Target: HTH hxlR-type domain-containing protein from Eubacteriales

Target sequence: MKKEPCYLQDFGYERFETIVGMIGGKWKLRIIYMLAFHEVLRYGELKRLLAPITHKMLTNQLKELEKDGLIIRKEYPQVPPKVEYYLSEMGKGLRPVVKAMYEWIEKYDIE

Starting minibinder sequence: SLEEEAKELKKQLNALMELIFILFAGFMKFIMGIDPNDDPEEIERVDDFYETMRKALLEKFKATRKELKKVKKKIKKENQ

Folding the sequences together gives this model.
């Protein structure tokens, strides 16, 4: 393995800490996976798929993911109101990352 | 020496990154394999294990990175 320059290692550590903080929570990873698989989901559908998550926890997780730019909340102006969630372009960018992690684990038979 | 301390801290950071990556990949594999017939209590146990380990590893990573910054500042001052 080639030794990395010292000045680049500090940026790598900071960026790693940032991404772990943004997506590393158990509910955030599950939400991202559900939206990647189902493409678009309503709040109630997410709640059901992620049982036993509480309403409070799901609402907070969705707000944080939206604030970080990973998901889009779309409200349709109709009666009754329809609210949908889906991955943003940035959030969709995580699909290849997640797939690569899965393939790496499968290739080397890691538990 | 300060240089040896920095080298050891970098080694620890790299090891922690590998552990966190393995933890994430393993949890993603678990999530992808969840079946409607799976025991909800077992799913919760795996969720709790992941969250506990993630928090512990991330806290250690943050502390170790902070310590590396302190050591690098000391090296910079000695070289001035």
């Amino acid at each position: 393995m080639k030794k990395e320059p010292c000045y680049l290692q500090d940026f790598g550590y900071e960026r790693f800490e940032t991404i772990v903080g943004m997506i590393g929570g158990k509910w955030k990873l599950r939400i991202i996976y559900m939206l990647a698989f189902h493409e678009v989901l309503r709040y109630g559908e997410l709640k059901r798929l992620l049982a036993p998550i509480t309403h409070k926890m799901l609402t907070n997780q969705l707000k944080e993911l939206e604030k970080d730019g990973l998901i889009i909340r779309k409200e349709y102006p109709q009666v009754p109101p329809k609210v949908e969630y889906y991955l943003s372009e940035m959030g969709k960018g995580l699909r290849p990352v997640v797939k690569a992690m899965y393939e790496w684990i499968e290739k080397y038979d890691i538990e | 020496s300060l240089e040896e301390e920095a080298k050891e801290l970098k080694k620890q950071l790299n090891a922690l990154m590998e552990l966190i990556f393995i933890l994430f990949a393993g949890f993603m594999k678990f999530i992808m394999g969840i079946d409607p017939n799976d025991d909800p209590e077992e799913i919760e146990r795996v969720d709790d294990f992941y969250e506990t380990m993630r928090k512990a590893l991330l806290e250690k990573f943050k502390a170790t990175r902070k310590e590396l910054k302190k050591v690098k500042k000391k090296i910079k001052k000695e070289n001035q």

All structures here are computed rather than measured, so every effect on binding is a prediction.

## Mutant 1: K72L

K72L replaces a lysine in the binder's second helix that forms a salt bridge with target D10. Versus the starting design, the mutant is predicted to bind better, and it becomes the template for further edits. L72 only grazes D10, but binder R65 takes over the salt bridge and binder K69 also reaches D10. This reshuffling may matter more than the leucine itself.

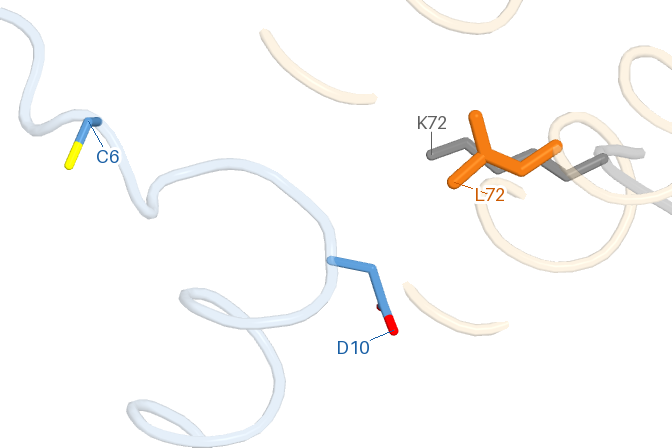
K72L near target C6 and D10, with the old side chain gray, the new one orange and target residues blue. In every panel, a dashed line is a polar contact in that particular model; only those that persist from model to model count as bonds in the text.

## Mutant 2: F24I and G33E

Both edits lie in the binder's first helix, where F24 rests against target V20, G24 and M101, and G33 has no stable contact. With the pair on the binder, predicted binding is up, and this becomes the template. I24 keeps V20 and M101 but leaves G24. E33 hydrogen-bonds to target Y102, despite the like charge of nearby target E106. That bond is a plausible benefit, but the edits share the credit.

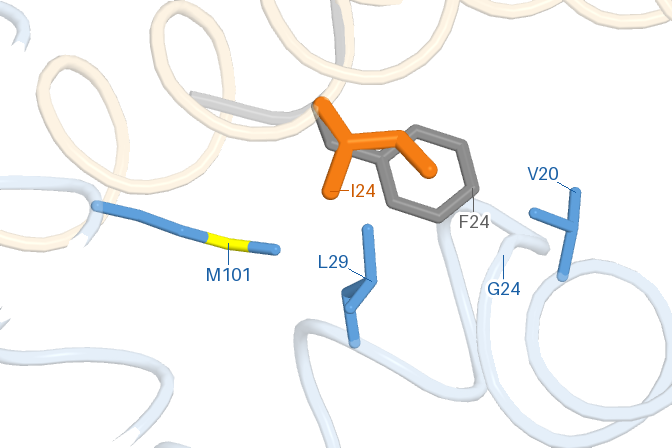
F24I with target V20, G24, L29 and M101.

## Mutant 3: I43M and K62D

In the second helix, binder I43 brushes target R30 and binder K62 lies against target E17. Swapped into the template, these edits severely impair predicted binding and are dropped. M43 makes fuller contact with R30, while D62 puts a negative charge beside E17, and binder R65 loses its salt bridge to target D10. Repulsion between the acids is a likely cause, though neither edit is tested alone.

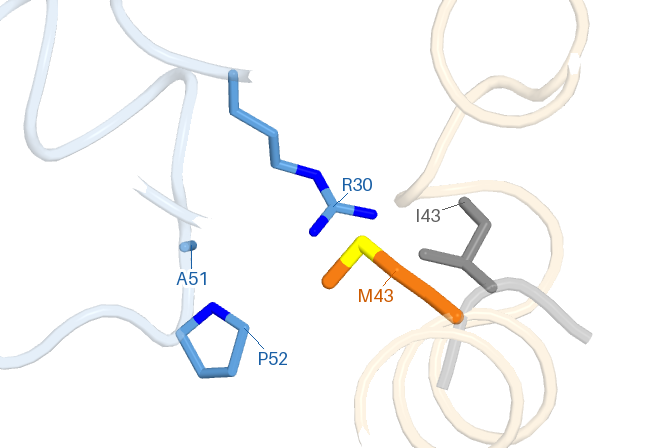
I43M with target R30, A51 and P52.

## Mutant 4: E33M

Binder E33 leans on target Y102 and hydrogen-bonds to it, close to target E106. E33M renders the binder less potent in the prediction, so the template keeps E33. Methionine finds no lasting partner on the target. The interaction with Y102 appears to be worth more than relief from the neighboring negative charge.

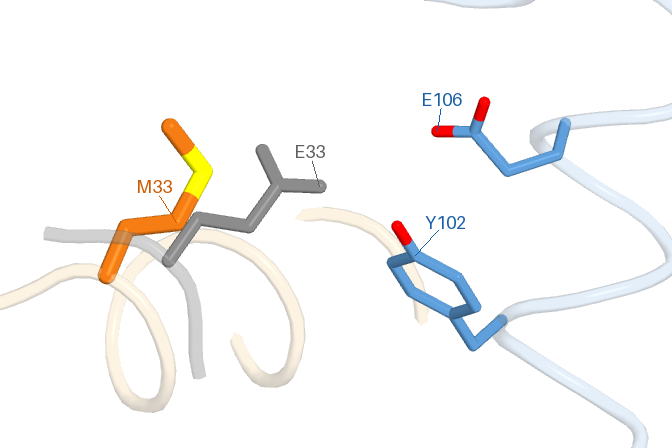
E33M with target Y102 and E106.

## Mutant 5: F61R

Binder F61, in the second helix, nestles among target Y13, F16 and E17. According to the structural model, F61R greatly decreases binding, and it is discarded. The mutant cannot be placed reliably on the target, so its contacts are unknown. Arginine could in principle pair with E17, but it is probably a poor substitute for a nonpolar ring beside aromatic residues.

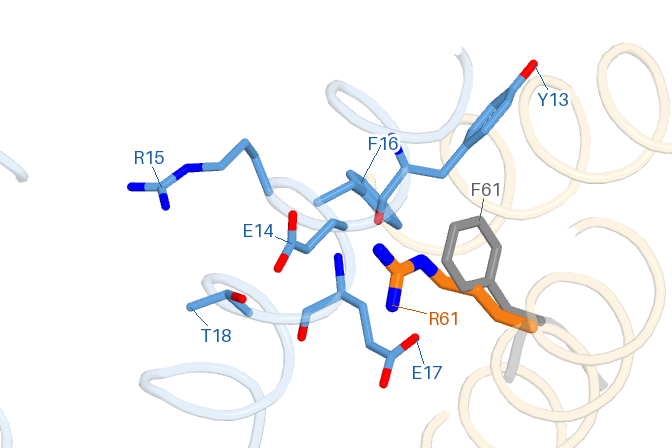
F61R laid onto the template's pose, with target residues Y13 through T18.

## Mutant 6: M28I

Binder M28, in the first helix, touches target L29 and V98. For this binder, M28I is predicted to help binding, and the mutant becomes the template. I28 keeps V98 and trades L29 for target M101, while binder D48 regains a salt bridge to target K26. A shorter, branched side chain may fit this hydrophobic patch more snugly, with less flexibility to give up on binding.

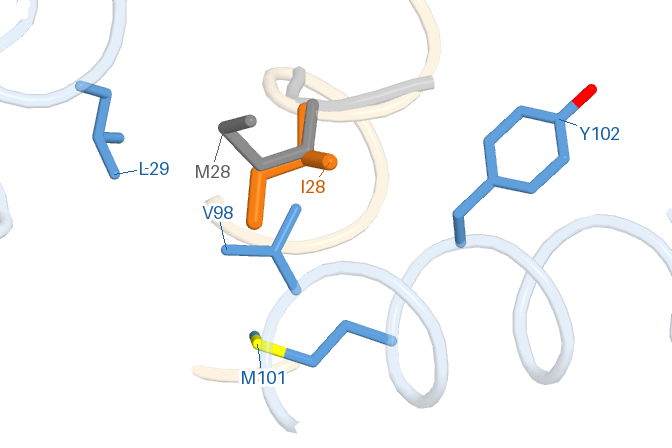
M28I with target L29, V98, M101 and Y102.

## Mutant 7: M17Q

Binder M17 reaches from the first helix to the rings of target Y13 and F16. Versus the template, M17Q is predicted to bind far worse and is not kept. The model yields no trustworthy arrangement of the complex. Glutamine is about as long as methionine, so the likely problem is its polar amide, which would give up water for an aromatic surface.

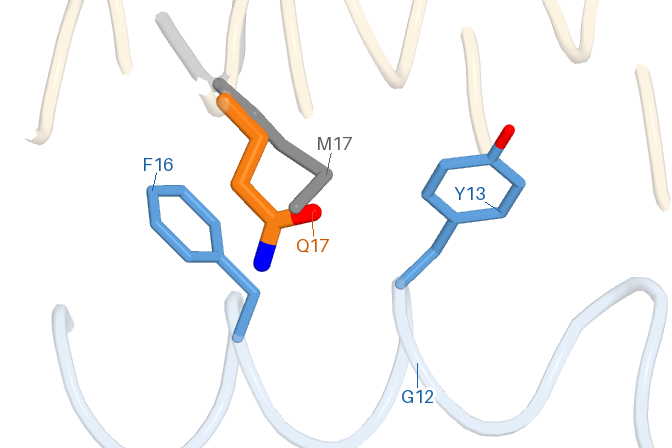
M17Q laid onto the template's pose, with target G12, Y13 and F16.

## Mutant 8: M17Q and K62R

The edit at binder M17, which contacts target Y13 and F16, is now paired with one at binder K62, next to target E17. With both on the binder, computed binding is sharply down, and the template stands. Q17 touches F16 but not Y13, and R62 forms a salt bridge with E17. Since M17Q alone has a similar effect, it probably drives the loss, and the added charge pair does not make up for it.

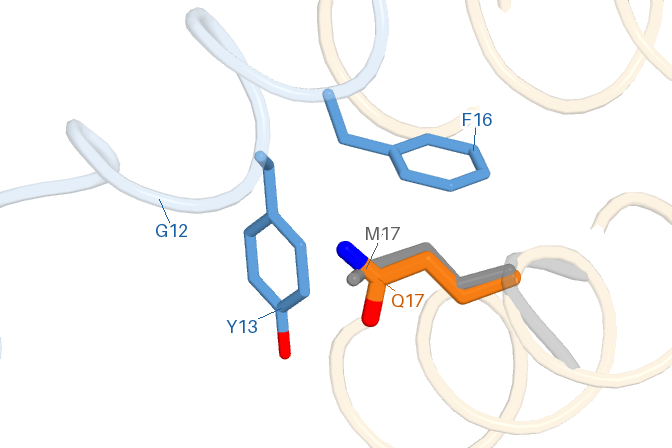
M17Q in the double mutant, with target G12, Y13 and F16.

## Mutant 9: F27L

Binder F27, in the first helix, covers target K26 and L29. Swapped into the template, F27L impairs predicted binding and is set aside. L27 reaches only K26, and binder Y50 also loses touch with target L29. The salt bridge to K26 passes from binder D48 to binder D47. Leucine seems too small to fill the space the ring occupies.

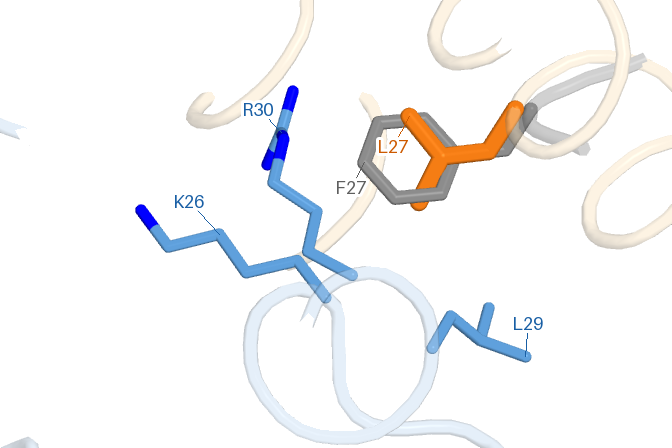
F27L with target K26, L29 and R30.

## Mutant 10: K7A and R65H

Binder K7, early in the first helix, has no regular target partner. Binder R65, in the second, lies along target Y13 and E14 and forms salt bridges with target D10 and E17. Together the edits render the binder less potent in the model and are dropped.

A7 touches target C6. H65 keeps Y13 and E14 and hydrogen-bonds to E17, but both salt bridges go, although binder K69 gains one to E14. Short, mostly neutral histidine probably suits this acidic patch less well than arginine, but K7A may also contribute.

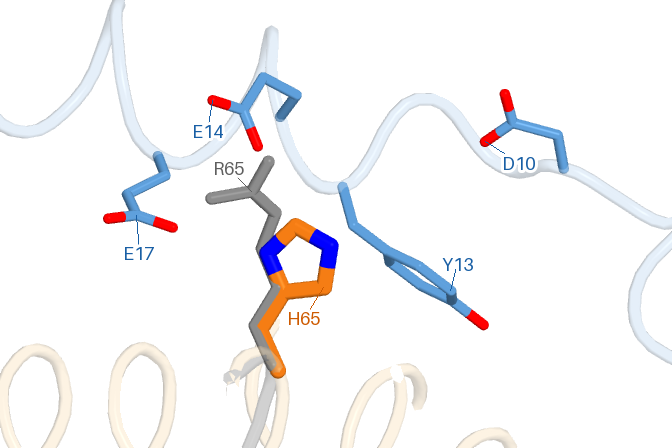
R65H with target D10, Y13, E14 and E17.

## Mutant 11: G26H and I34E

Binder G26, in the first helix, makes only glancing contact with target I105, as does binder I34, in the loop, with target R30. According to the structural model, the two edits increase binding, giving a new template. H26 reaches target I105, I110 and E111 and hydrogen-bonds to the I110 backbone. E34 forms a salt bridge with R30. Each turns a marginal contact into a specific one, so either or both could explain the gain.

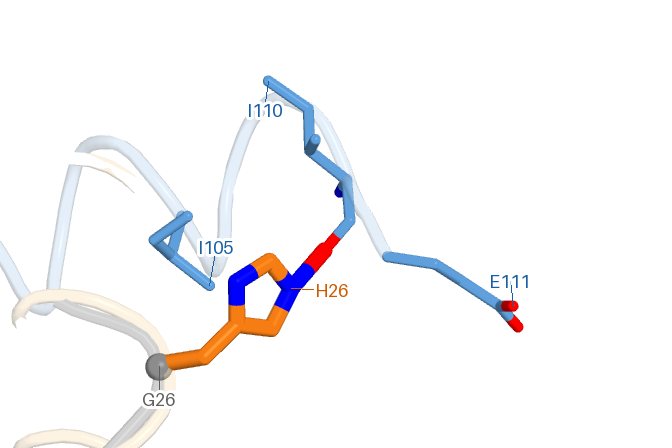
G26H with target I105, I110 and E111.

## Mutant 12: E18V

Binder E18 sits in the first helix without consistently touching the target. For this binder, E18V is predicted to be roughly binding-neutral, and the template is unchanged. V18 has no target partner either, which probably explains the tolerance. Binder H26 loses some contact with target I110, at no evident cost.

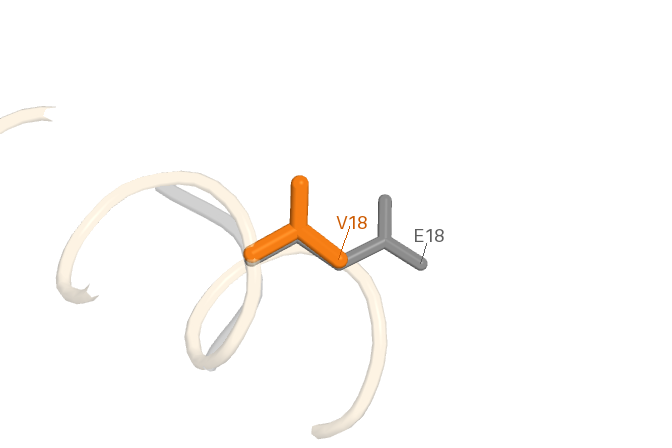
E18V, with no target residue close enough to be drawn.

## Mutant 13: E33I and L58I

Binder E33 hydrogen-bonds to target Y102, and binder L58, in the second helix, touches target V20. Versus the template, the double mutant is expected to bind worse and is not adopted. I58 still meets V20, whereas I33 hardly reaches Y102 and cannot hydrogen-bond through its side chain. The parallel with E33M points to position 33, although a cost from L58I cannot be excluded.

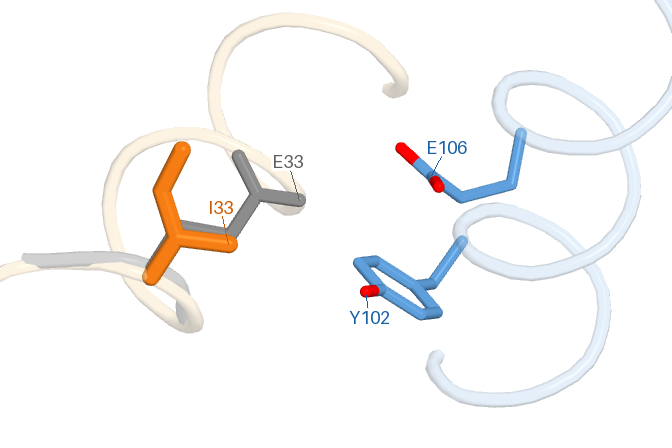
E33I with target Y102 and E106.

## Mutant 14: F27L

F27L is tried again, now on the template carrying H26 and E34, where binder F27 still spans target K26 and L29. With this edit on the binder, predicted binding is down, and F27 stays. Once more, binder L27 and Y50 both lack contact with target L29. The salt bridges hold this time, which strengthens the case that lost packing around L29 is the cause.

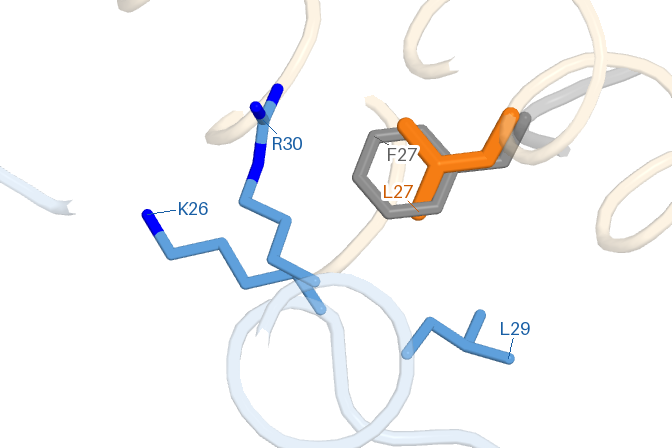
F27L in the later template, with target K26, L29 and R30.

## Mutant 15: F21L

Binder F21, in the first helix, sits against target M101 and W104. Swapped into the template, F21L does not appreciably alter predicted binding and is not carried forward. L21 contacts target F16 instead, while binder A25 picks up W104. One set of hydrophobic contacts apparently compensates for the other.

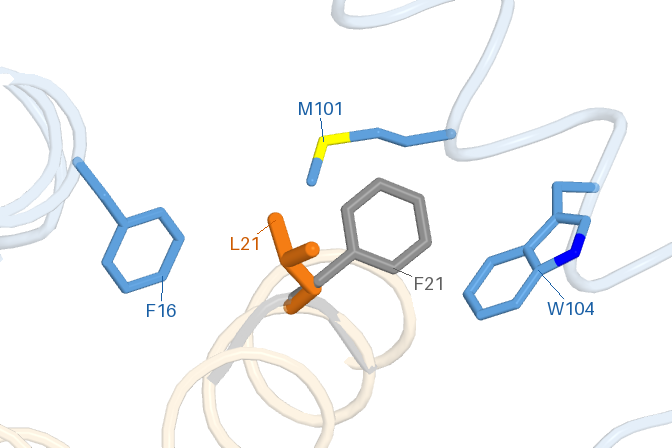
F21L with target F16, M101 and W104.

## Mutant 16: I22Q

Binder I22, also in the first helix, touches target W104 and I110. I22Q renders the binder neither clearly more nor less potent in the prediction, so I22 remains. Q22 holds neither contact. This suggests that they are peripheral and add little, unlike those of binder M17, where glutamine is costly.

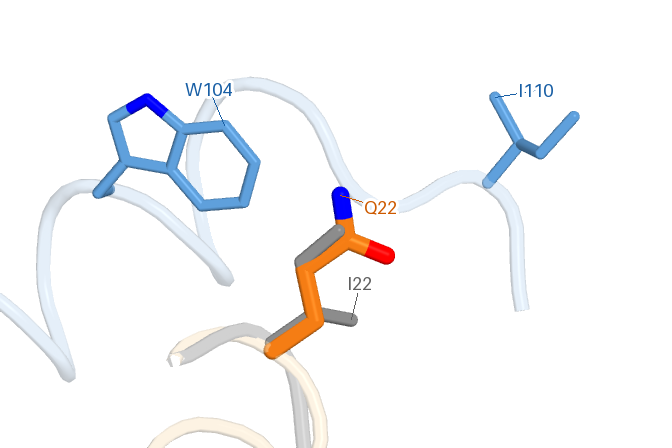
I22Q with target W104 and I110.

## Mutant 17: L58Y

Binder L58 meets the target at V20. According to the structural model, L58Y leaves binding about the same, and the template keeps leucine. Y58 spreads over target E17, V20 and G21 and hydrogen-bonds to the E17 backbone, while binder I24 loses V20. The gains and the loss may cancel, a reminder that a larger side chain can take over a neighbor's contact.

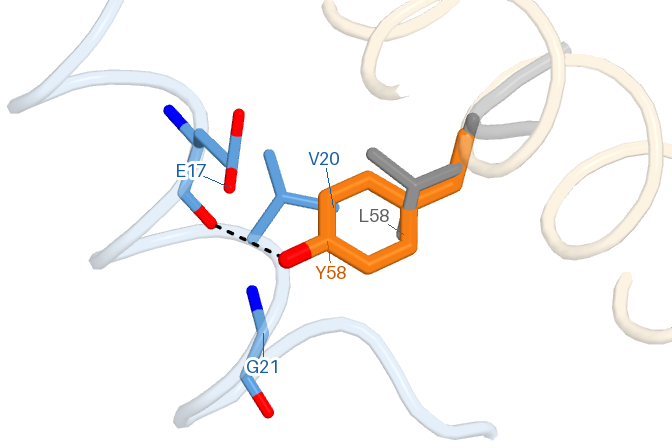
L58Y with target E17, V20 and G21.

## The best design

Mutant 11 is the best overall, carrying F24I, G26H, M28I, G33E, I34E and K72L. It is predicted to bind far better than the starting design, with a confidently modeled interface.

Final sequence: SLEEEAKELKKQLNALMELIFILIAHFIKFIMEEDPNDDPEEIERVDDFYETMRKALLEKFKATRKELKKVLKKIKKENQ

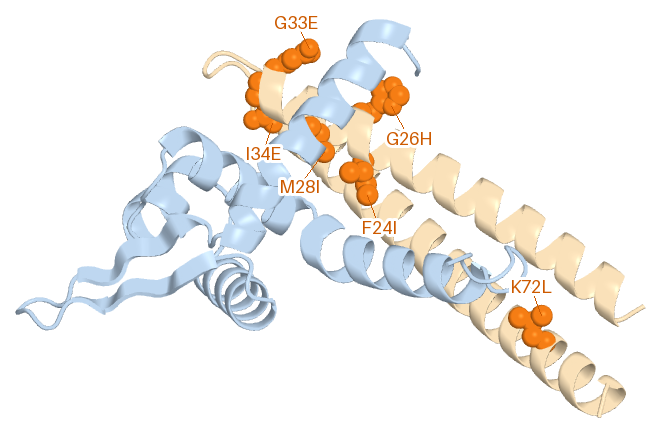
The final complex, with the target pale blue, the binder pale orange and side chains that differ from the start as orange spheres.

## What this target wants

The predictions favor a hydrophobic core shared by both binder helices. Binder M17 and F61 meet target Y13 and F16, and the polar or charged replacements tried there bring large losses. Binder position 27 prefers phenylalanine to leucine for reaching target L29, while position 28 prefers isoleucine to methionine beside target V98 and M101. Binder I24, against target V20 and M101, also fits, though it is never tested alone.

Around that core, the models favor matched polar partners. Glutamate at binder position 33 hydrogen-bonds to target Y102 and outperforms methionine. Binder H26 and E34, beneficial as a pair, engage the target's C-terminal end and R30 respectively. The acidic patch of target D10, E14 and E17 appears to suit positive side chains at binder positions 62 and 65, though that evidence comes from double mutants. Not every salt bridge needs preserving, since leucine outperforms lysine at binder position 72.

Binder positions 18, 21, 22 and 58 tolerate E18V, F21L, I22Q and L58Y with no clear predicted gain. The predictions argue against polar groups in the aromatic core, a smaller side chain at binder position 27, loss of the hydrogen bond to target Y102 and, more tentatively, a negative charge beside target E17.